# Antibody replacements against 3-hydroxyacyl-ACP dehydratase

The target is 3-hydroxyacyl-ACP dehydratase from Elusimicrobiaceae, possibly one domain of it: MSLETALKNCFTGRRENRFLYLIPPGFPAFEGHFPGNPLLPAVCQTGLCADALSRQEGKPLEISAVARAKFMRPVLPGAQVQITLTPRPDGKTLCELADPISGQKFSQIIVQVKERV

The starting binder is an antibody Fv, with its heavy and light chains each numbered sequentially: VH: DVQLQESGPSLVKPSQTLSLTCSVTGDSITSGYWSWIRKFPGNRLEYMGYVYKNGKTYYNPSLKSRISITRDTSKNQYYLDLNSVTTEDTATYYCANESKGYWGQGTLVTVSA VL: DIVLTQSPATLSVTPGNSVSLSCRASQSISDFLHWYQQKSHESPRLLIKYASERLSGIPSRFRGRGRGTRFRLSINSVETEDFGMYFCQQSDTRLLTFGGGTKLEIK

Computed backbone of the complex, before any changes:
Amino acid sequence: MSLETALKNCFTGRRENRFLYLIPPGFPAFEGHFPGNPLLPAVCQTGLCADALSRQEGKPLEISAVARAKFMRPVLPGAQVQITLTPRPDGKTLCELADPISGQKFSQIIVQVKERV
Amino acid sequence: DVQLQESGPSLVKPSQTLSLTCSVTGDSITSGYWSWIRKFPGNRLEYMGYVYKNGKTYYNPSLKSRISITRDTSKNQYYLDLNSVTTEDTATYYCANESKGYWGQGTLVTVSA
Amino acid sequence: DIVLTQSPATLSVTPGNSVSLSCRASQSISDFLHWYQQKSHESPRLLIKYASERLSGIPSRFRGRGRGTRFRLSINSVETEDFGMYFCQQSDTRLLTFGGGTKLEIK
Repeated sequence: MSLETALKNCFTGRRENRFLYLIPPGFPAFEGHFPGNPLLPAVCQTGLCADALSRQEGKPLEISAVARAKFMRPVLPGAQVQITLTPRPDGKTLCELADPISGQKFSQIIVQVKERV
Repeated sequence: DVQLQESGPSLVKPSQTLSLTCSVTGDSITSGYWSWIRKFPGNRLEYMGYVYKNGKTYYNPSLKSRISITRDTSKNQYYLDLNSVTTEDTATYYCANESKGYWGQGTLVTVSA
Repeated sequence: DIVLTQSPATLSVTPGNSVSLSCRASQSISDFLHWYQQKSHESPRLLIKYASERLSGIPSRFRGRGRGTRFRLSINSVETEDFGMYFCQQSDTRLLTFGGGTKLEIK
């Protein structure tokens, strides 16, 4: 199973511009990242952004660039992640990853996307 | 309230170019994807292609050199040109933003000598 | 190209009974499968997005499920306005493809 497919399988629901994910404790990317301190890698967080944008736009998309990324809290095994998508005037998208219950922010990622061939 | 309306000829002769217009009201064609889809006799649907908000296009490989999708953002219209038609191109043609659920009413185009 | 195979081709039902329509994909498309209804002389009407997300205004008797290669549309207690064609459509590739349709008709 590809990492992309594994991330798509974490999707649990959508409300308007908010996309919900559940990161299972056994998610493959925790292996080796890091022993005794498992954290969801940044590439998985941008991958979730690509999936959320694909669902919003109705076309398969992939990240072509990360213009800015700020990581405030780690995404731990078993976490629920809400991704809020906000369009920017420059055509990029602000992706805000947060705990949907507490509202605590995990990351803010500004991405540019292209169609996945 | 978004409306899409196809217009153009209902009869085209073989080897000619089929040209259709989609007029859009209630939304801007500079937002999202705007598609052409056709339904053949026998209820088979075929995706033809789109123009994206930035003017980029994508075409079904089966239609490759015969299809052109263009637009006029000042009129909020987009267009289908299908060259070198044959009787196999007889279908009901729809303009659509299918991911939002917007469809025109469809226009039957018959290709006949 | 991703091929979507719908079955049965025709489904005859008495109003009030429930039905299930099948759509099978030639490869995994995750949950990127959508359902349309098309009545005679009408445009396609989007019922369900992403396998299970019912659009606003669609009656709760319509329910979709599935993931990967196997998808179903259920209609609980079919009403007379439900008769017509039903199509599935995938959006996991740039080339969107449609199933061949299931005709739902009165028994």

All structures and effects on binding described here come from computational prediction, not measurement.

## Light T93->S

For the light T93->S mutant, predicted affinity for the target falls sharply relative to the starting design, which remains the running best. Light T93, in CDR-L3, only grazes target P60, yet with serine the complex can no longer be modelled reliably. So slight a contact does not explain the loss, though threonine's branched side chain may help shape the loop.

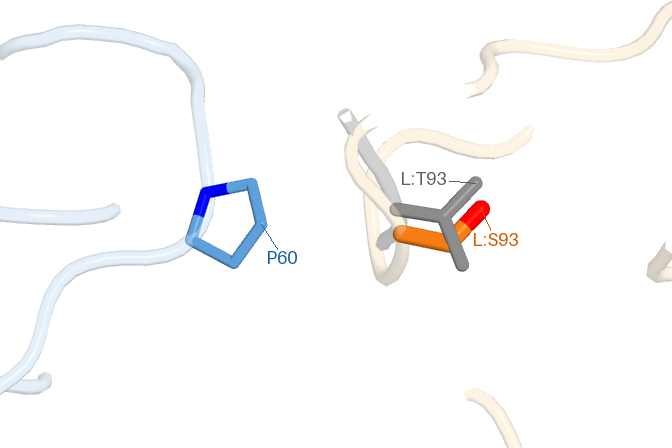
Light T93->S near target P60, with the old side chain in gray, the new one in orange and target residues in blue. Here and below, any dashes link polar atoms that lie close in one sampled model; the text follows the consensus of the predictions, so the two can differ.

## Heavy E98->D + light T93->S

The binder bearing heavy E98->D + light T93->S is predicted to underperform the running best by a wide margin and is dropped. Heavy E98, in CDR-H3, forms a salt bridge with target K59, and aspartate offers the same charge with less reach. No dependable binding mode emerges, but light T93->S has that effect alone, so the aspartate cannot be judged.

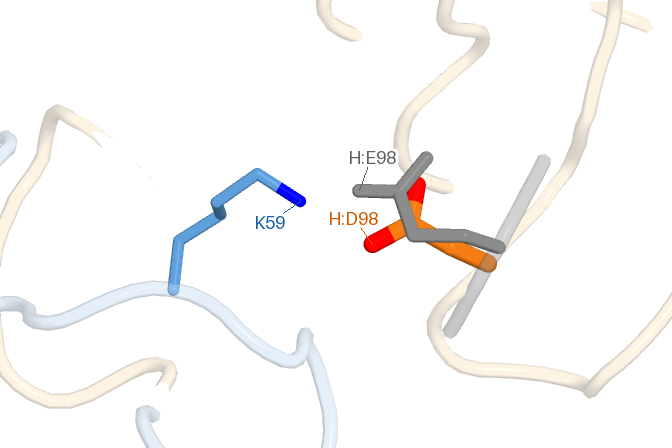
Heavy E98->D beside target K59.

## Heavy K100->Y

Built from the running best, the heavy K100->Y mutant is computed to be much the weaker binder and is set aside. Heavy K100, in CDR-H3, makes no lasting contact with the target, but exchanging its flexible, charged side chain for an aromatic ring leaves the antibody's placement uncertain. The contacts offer no explanation.

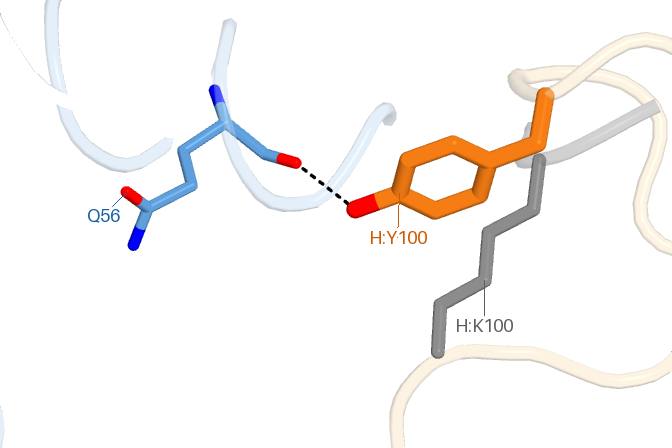
Heavy K100->Y near target Q56.

## Heavy Y33->W + light D92->V

The heavy Y33->W + light D92->V mutant's predicted engagement with the target fades greatly, and neither replacement is kept. Heavy Y33, in CDR-H1, lies against target K59. Light D92, in CDR-L3, forms salt bridges with target K8 and R116, and its backbone hydrogen-bonds to R116. Tryptophan adds bulk and valine removes a charge, so either could be why no credible complex is found.

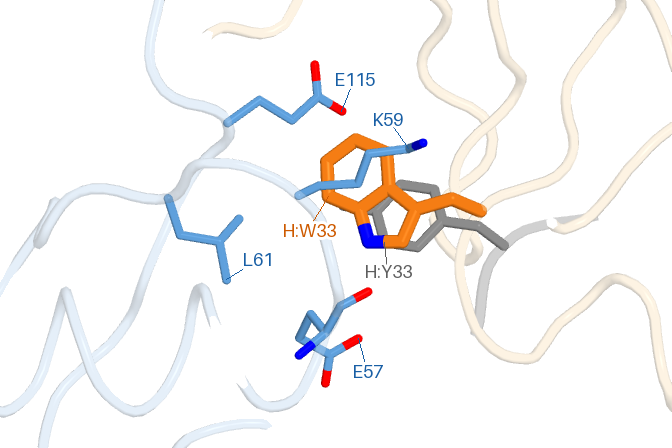
Heavy Y33->W among target E57, K59, L61 and E115.

## Light Y50->L

With light Y50->L, the modelled association deteriorates severely, so the tyrosine stays. In CDR-L2, light Y50 rests against R55 on a target helix and hydrogen-bonds to its backbone. Leucine has neither a flat ring to lay against arginine nor a hydroxyl to donate a hydrogen bond, which may be why the mutant finds no settled position.

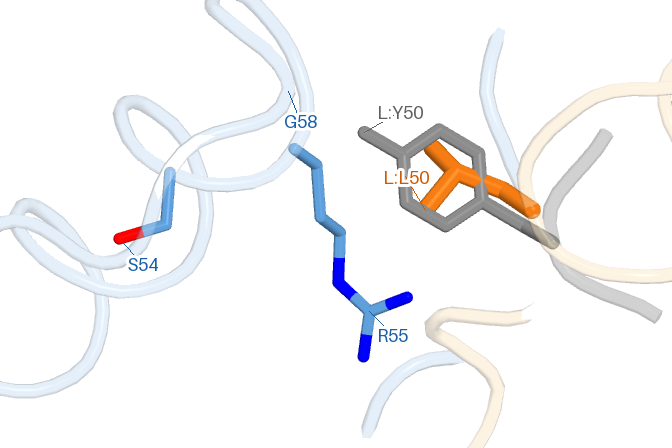
Light Y50->L beside target S54, R55 and G58.

## Light D92->S

For the light D92->S mutant, predicted affinity drops far below that of the running best, which stands. Serine is polar but cannot reproduce the aspartate's salt bridges to target K8 and R116, and the docking becomes unreliable. This single replacement suggests that the site needs a negative charge, which the earlier valine also lacks.

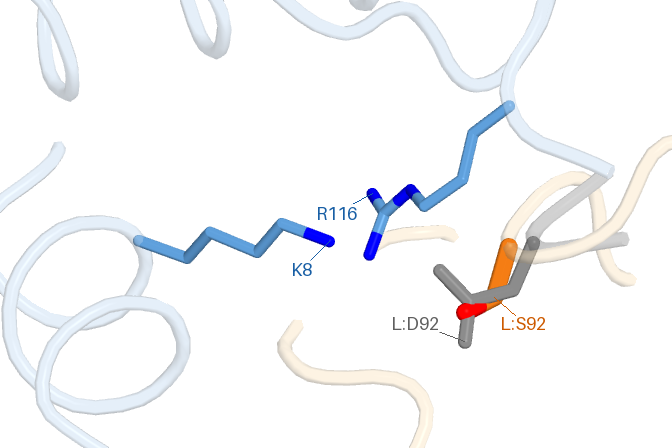
Light D92->S beside target K8 and R116.

## Heavy I29->V + heavy S99->H

The binder bearing heavy I29->V + heavy S99->H is predicted to outperform the running best and takes its place. Heavy S99, in CDR-H3, only brushes target E57 and G58. Histidine lies against both and hydrogen-bonds to the backbone of target R55 and Q56, at the end of a helix, although heavy E98 loses its salt bridge to target K59.

Heavy position 29, in CDR-H1, has no persistent target contact with either residue. The histidine is therefore the likelier source of the gain, but the pair does not separate the two effects.

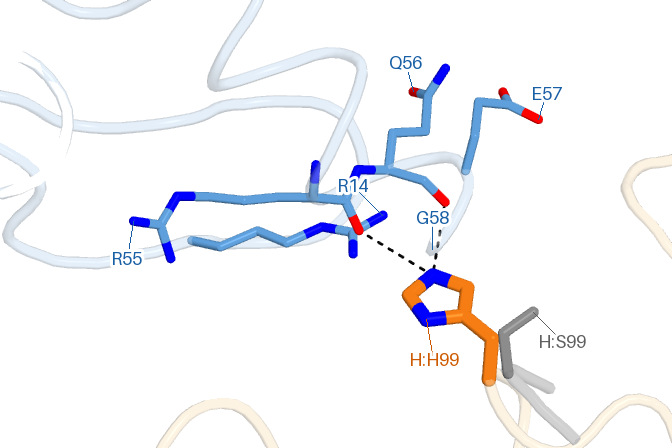
Heavy S99->H with target R14, R55, Q56, E57 and G58.

## Heavy K53->F

The heavy K53->F mutant, made from the new running best, is expected to be a far weaker binder and is discarded. In the running best, heavy K53 of CDR-H2 forms a salt bridge with target E57. Phenylalanine offers that carboxylate neither a charge nor a hydrogen bond, a plausible reason why no trustworthy complex results.

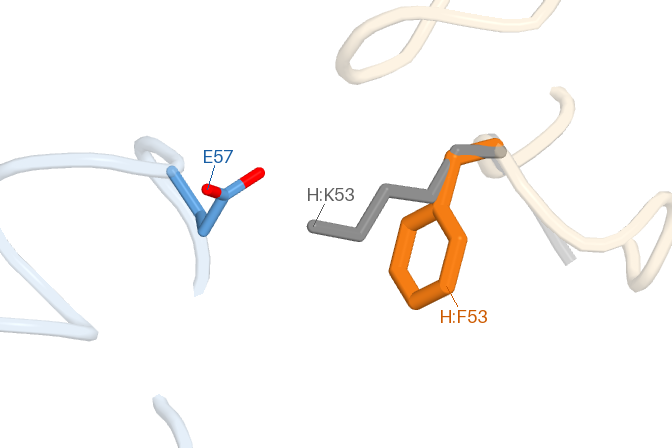
Heavy K53->F near target E57, with the mutant laid onto the earlier design's pose.

## Heavy H99->A + light S91->D

The heavy H99->A + light S91->D mutant's computed engagement weakens drastically, leaving the running best unchanged. Alanine removes the ring that meets target R55 through G58. Aspartate puts a charge in CDR-L3 where light S91 just reaches target G58 and P60, neither of which can balance it. The binding mode becomes uncertain, and either replacement could be responsible.

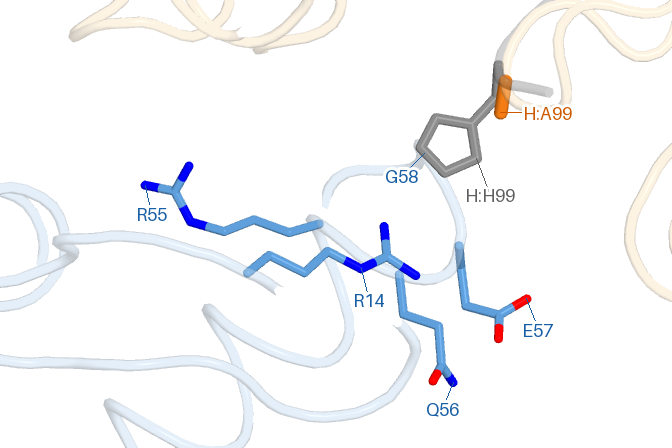
Heavy H99->A with target R14 and R55 through G58, the mutant laid onto the earlier design's pose.

## Heavy K100->Y, on the V29 and H99 background

With heavy K100->Y, the predicted association improves, and this mutant becomes the running best. The lysine has no regular partner on the target, while the tyrosine lightly touches target Q56, too little to explain much.

The same replacement is strongly unfavorable in the starting design, and the two backgrounds differ only by heavy V29 and H99. The neighboring histidine may hold CDR-H3 in a position that accommodates the ring. A replacement's value can thus depend on those made before it.

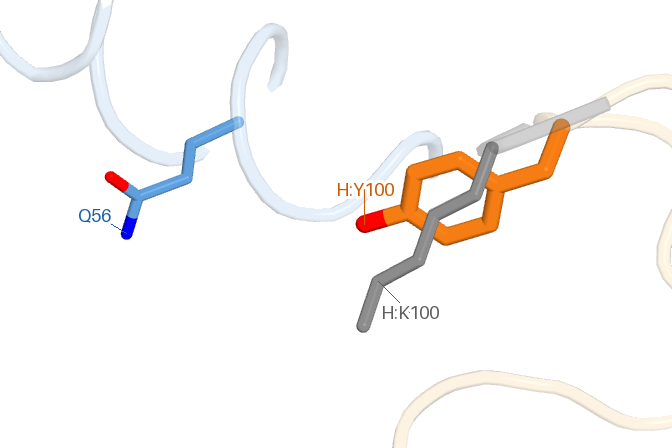
Heavy K100->Y beside target Q56.

## Light D31->N

For the light D31->N mutant, predicted affinity falls steeply relative to the running best, so the aspartate is retained. Light D31, in CDR-L1, forms a salt bridge with target R55. Asparagine is nearly the same size and shape but neutral, and with it no convincing complex is modelled. That points to the charge as the important feature.

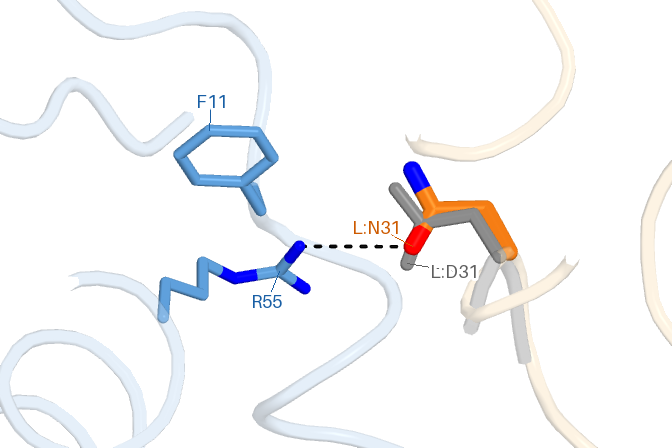
Light D31->N near target F11 and R55.

## Light L96->S

The binder bearing light L96->S outperforms the running best in the prediction and is carried forward. Light L96, in CDR-L3, makes only glancing contact with target K59, and serine makes no consistent target contact. No new interaction accounts for the gain. Possibly a small polar residue leaves a more suitable space for the lysine's charged tip.

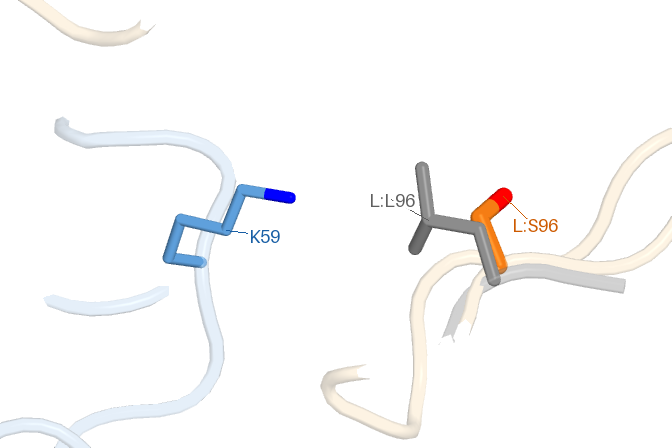
Light L96->S near target K59.

## Heavy Y52->N + light E53->D

Built from the running best, the heavy Y52->N + light E53->D mutant is predicted to be the stronger binder and succeeds it. Heavy Y52, in CDR-H2, only skims target E57, L61 and E115, whereas the compact asparagine hydrogen-bonds to E115 on a target strand. Meanwhile, light R94 loses its close packing with target E115, R116 and V117.

Light position 53, in CDR-L2, has no sustained target contact as either acid. The new hydrogen bond is a reasonable explanation, though neither replacement is tested alone.

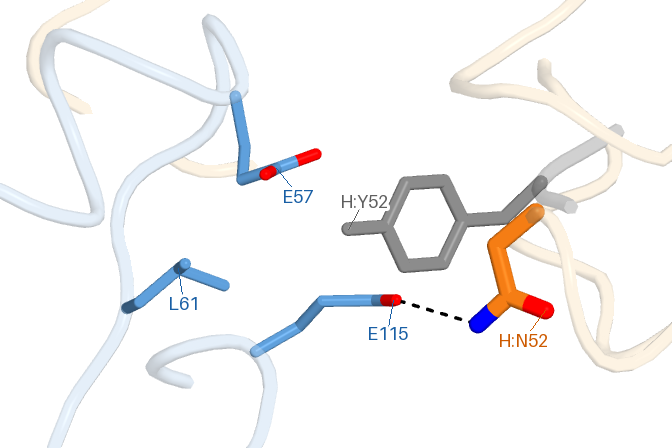
Heavy Y52->N among target E57, L61 and E115.

## Heavy N52->Y + heavy H99->S

The heavy N52->Y + heavy H99->S mutant's predicted engagement fades substantially, and the running best stands. Both replacements restore starting residues, and both still reach the target. Tyrosine trades the asparagine's hydrogen bond to target E115 for one to E57, while leaning on E115. Serine hydrogen-bonds to the backbone of target Q56 and E57 and lies against E57, but lacks the histidine's contacts with R55 and G58.

Elsewhere, heavy E98 loses its salt bridge to target K59, which the running best has regained, and light K49 approaches the like charge of target R14. These shifts suggest a poorer overall fit despite the new hydrogen bonds, but the cost cannot be assigned to either reversion.

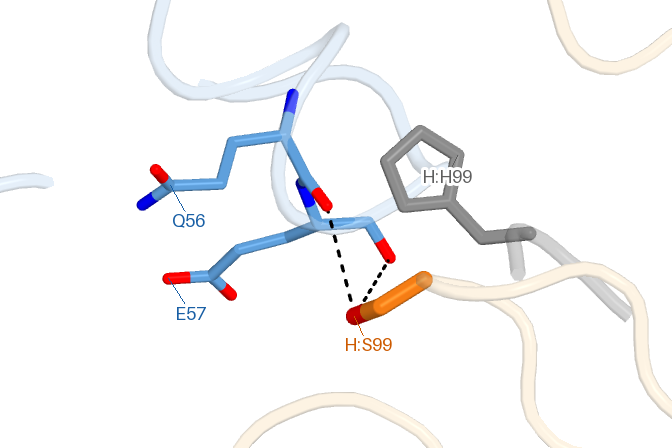
Heavy H99->S beside target Q56 and E57, with the old binder laid onto the new pose.

## Light F32->Q

With light F32->Q, the modelled association deteriorates, and the phenylalanine is kept. In CDR-L1, its ring sits against target K8 and R55, whose long, positively charged side chains suit an aromatic face. Glutamine retains only a faint contact with R55.

Heavy N52 and Y58 now press against target E115, and light R94 gains a backbone hydrogen bond to target K59 but loses its salt bridge to E115. The gains apparently do not offset the losses.

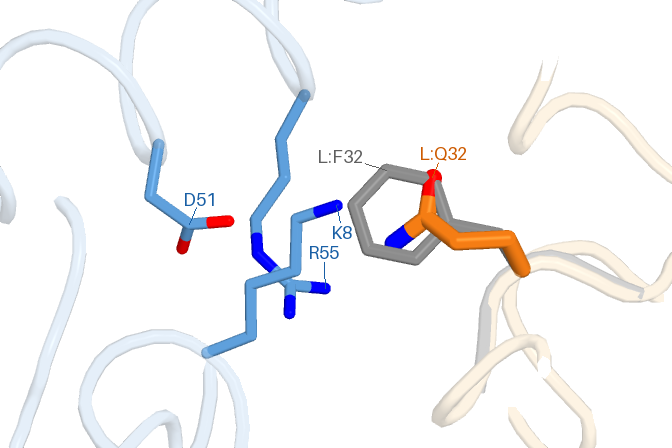
Light F32->Q among target K8, D51 and R55.

## Heavy Y50->Q + light R94->K

For the heavy Y50->Q + light R94->K mutant, predicted affinity falls far below that of the running best, and neither replacement is adopted. Heavy Y50, in CDR-H2, lies against target K59 and E115 and hydrogen-bonds to E115, while light R94, in CDR-L3, forms a salt bridge with that same glutamate. Glutamine gives up the ring, and lysine keeps the charge but not arginine's broad hydrogen-bonding group. No reliable complex remains, and the two effects cannot be separated.

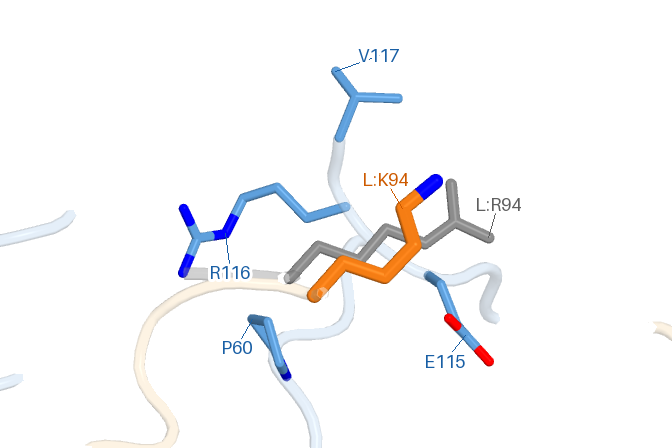
Light R94->K near target P60, E115, R116 and V117.

## The resulting design

The best design overall carries heavy I29->V + S99->H + K100->Y + Y52->N and light L96->S + E53->D. Its interface is modelled with confidence, and it is predicted to bind far better than the starting antibody.

Its sequence is: VH: DVQLQESGPSLVKPSQTLSLTCSVTGDSVTSGYWSWIRKFPGNRLEYMGYVNKNGKTYYNPSLKSRISITRDTSKNQYYLDLNSVTTEDTATYYCANEHYGYWGQGTLVTVSA VL: DIVLTQSPATLSVTPGNSVSLSCRASQSISDFLHWYQQKSHESPRLLIKYASDRLSGIPSRFRGRGRGTRFRLSINSVETEDFGMYFCQQSDTRLSTFGGGTKLEIK

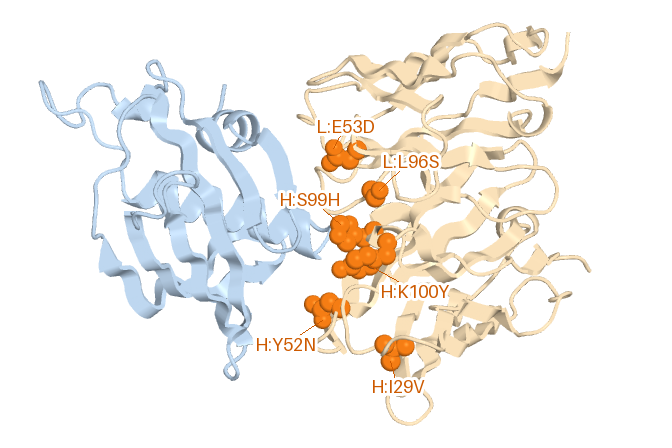
The whole final complex, with the target in pale blue, the binder in pale orange and side chains that differ from the start as orange spheres.

## What this target wants from a binder

On the light chain, the predictions favor acids and aromatic rings facing the target's basic residues. Light D31 pairs with target R55 and light D92 with K8 and R116, while light F32 covers K8 and R55 and light Y50 meets R55 with both ring and hydroxyl. Light S30 against target K8 and a hydrogen bond from light R67 to target N9 complete this side.

Target K59 and E115 form a second center, where the favored design supplies tyrosines and complementary charges. Heavy Y33 and Y50 contact both, heavy Y47 and E98 engage K59, and heavy N52 and light R94 engage E115. Nearby, the predictions favor a positive heavy K53 opposite target E57 and a ring that can hydrogen-bond, heavy H99, at the end of the target helix. Several of these preferences rest on paired replacements or modelled contacts alone.

Small, polar light S96 is also favored, as is heavy Y100 once heavy V29 and H99 are present. The predictions argue against neutralizing light D31, light D92 or heavy K53, removing the rings of light F32 or Y50, and assuming that a conservative replacement with little target contact, such as light T93->S, is harmless.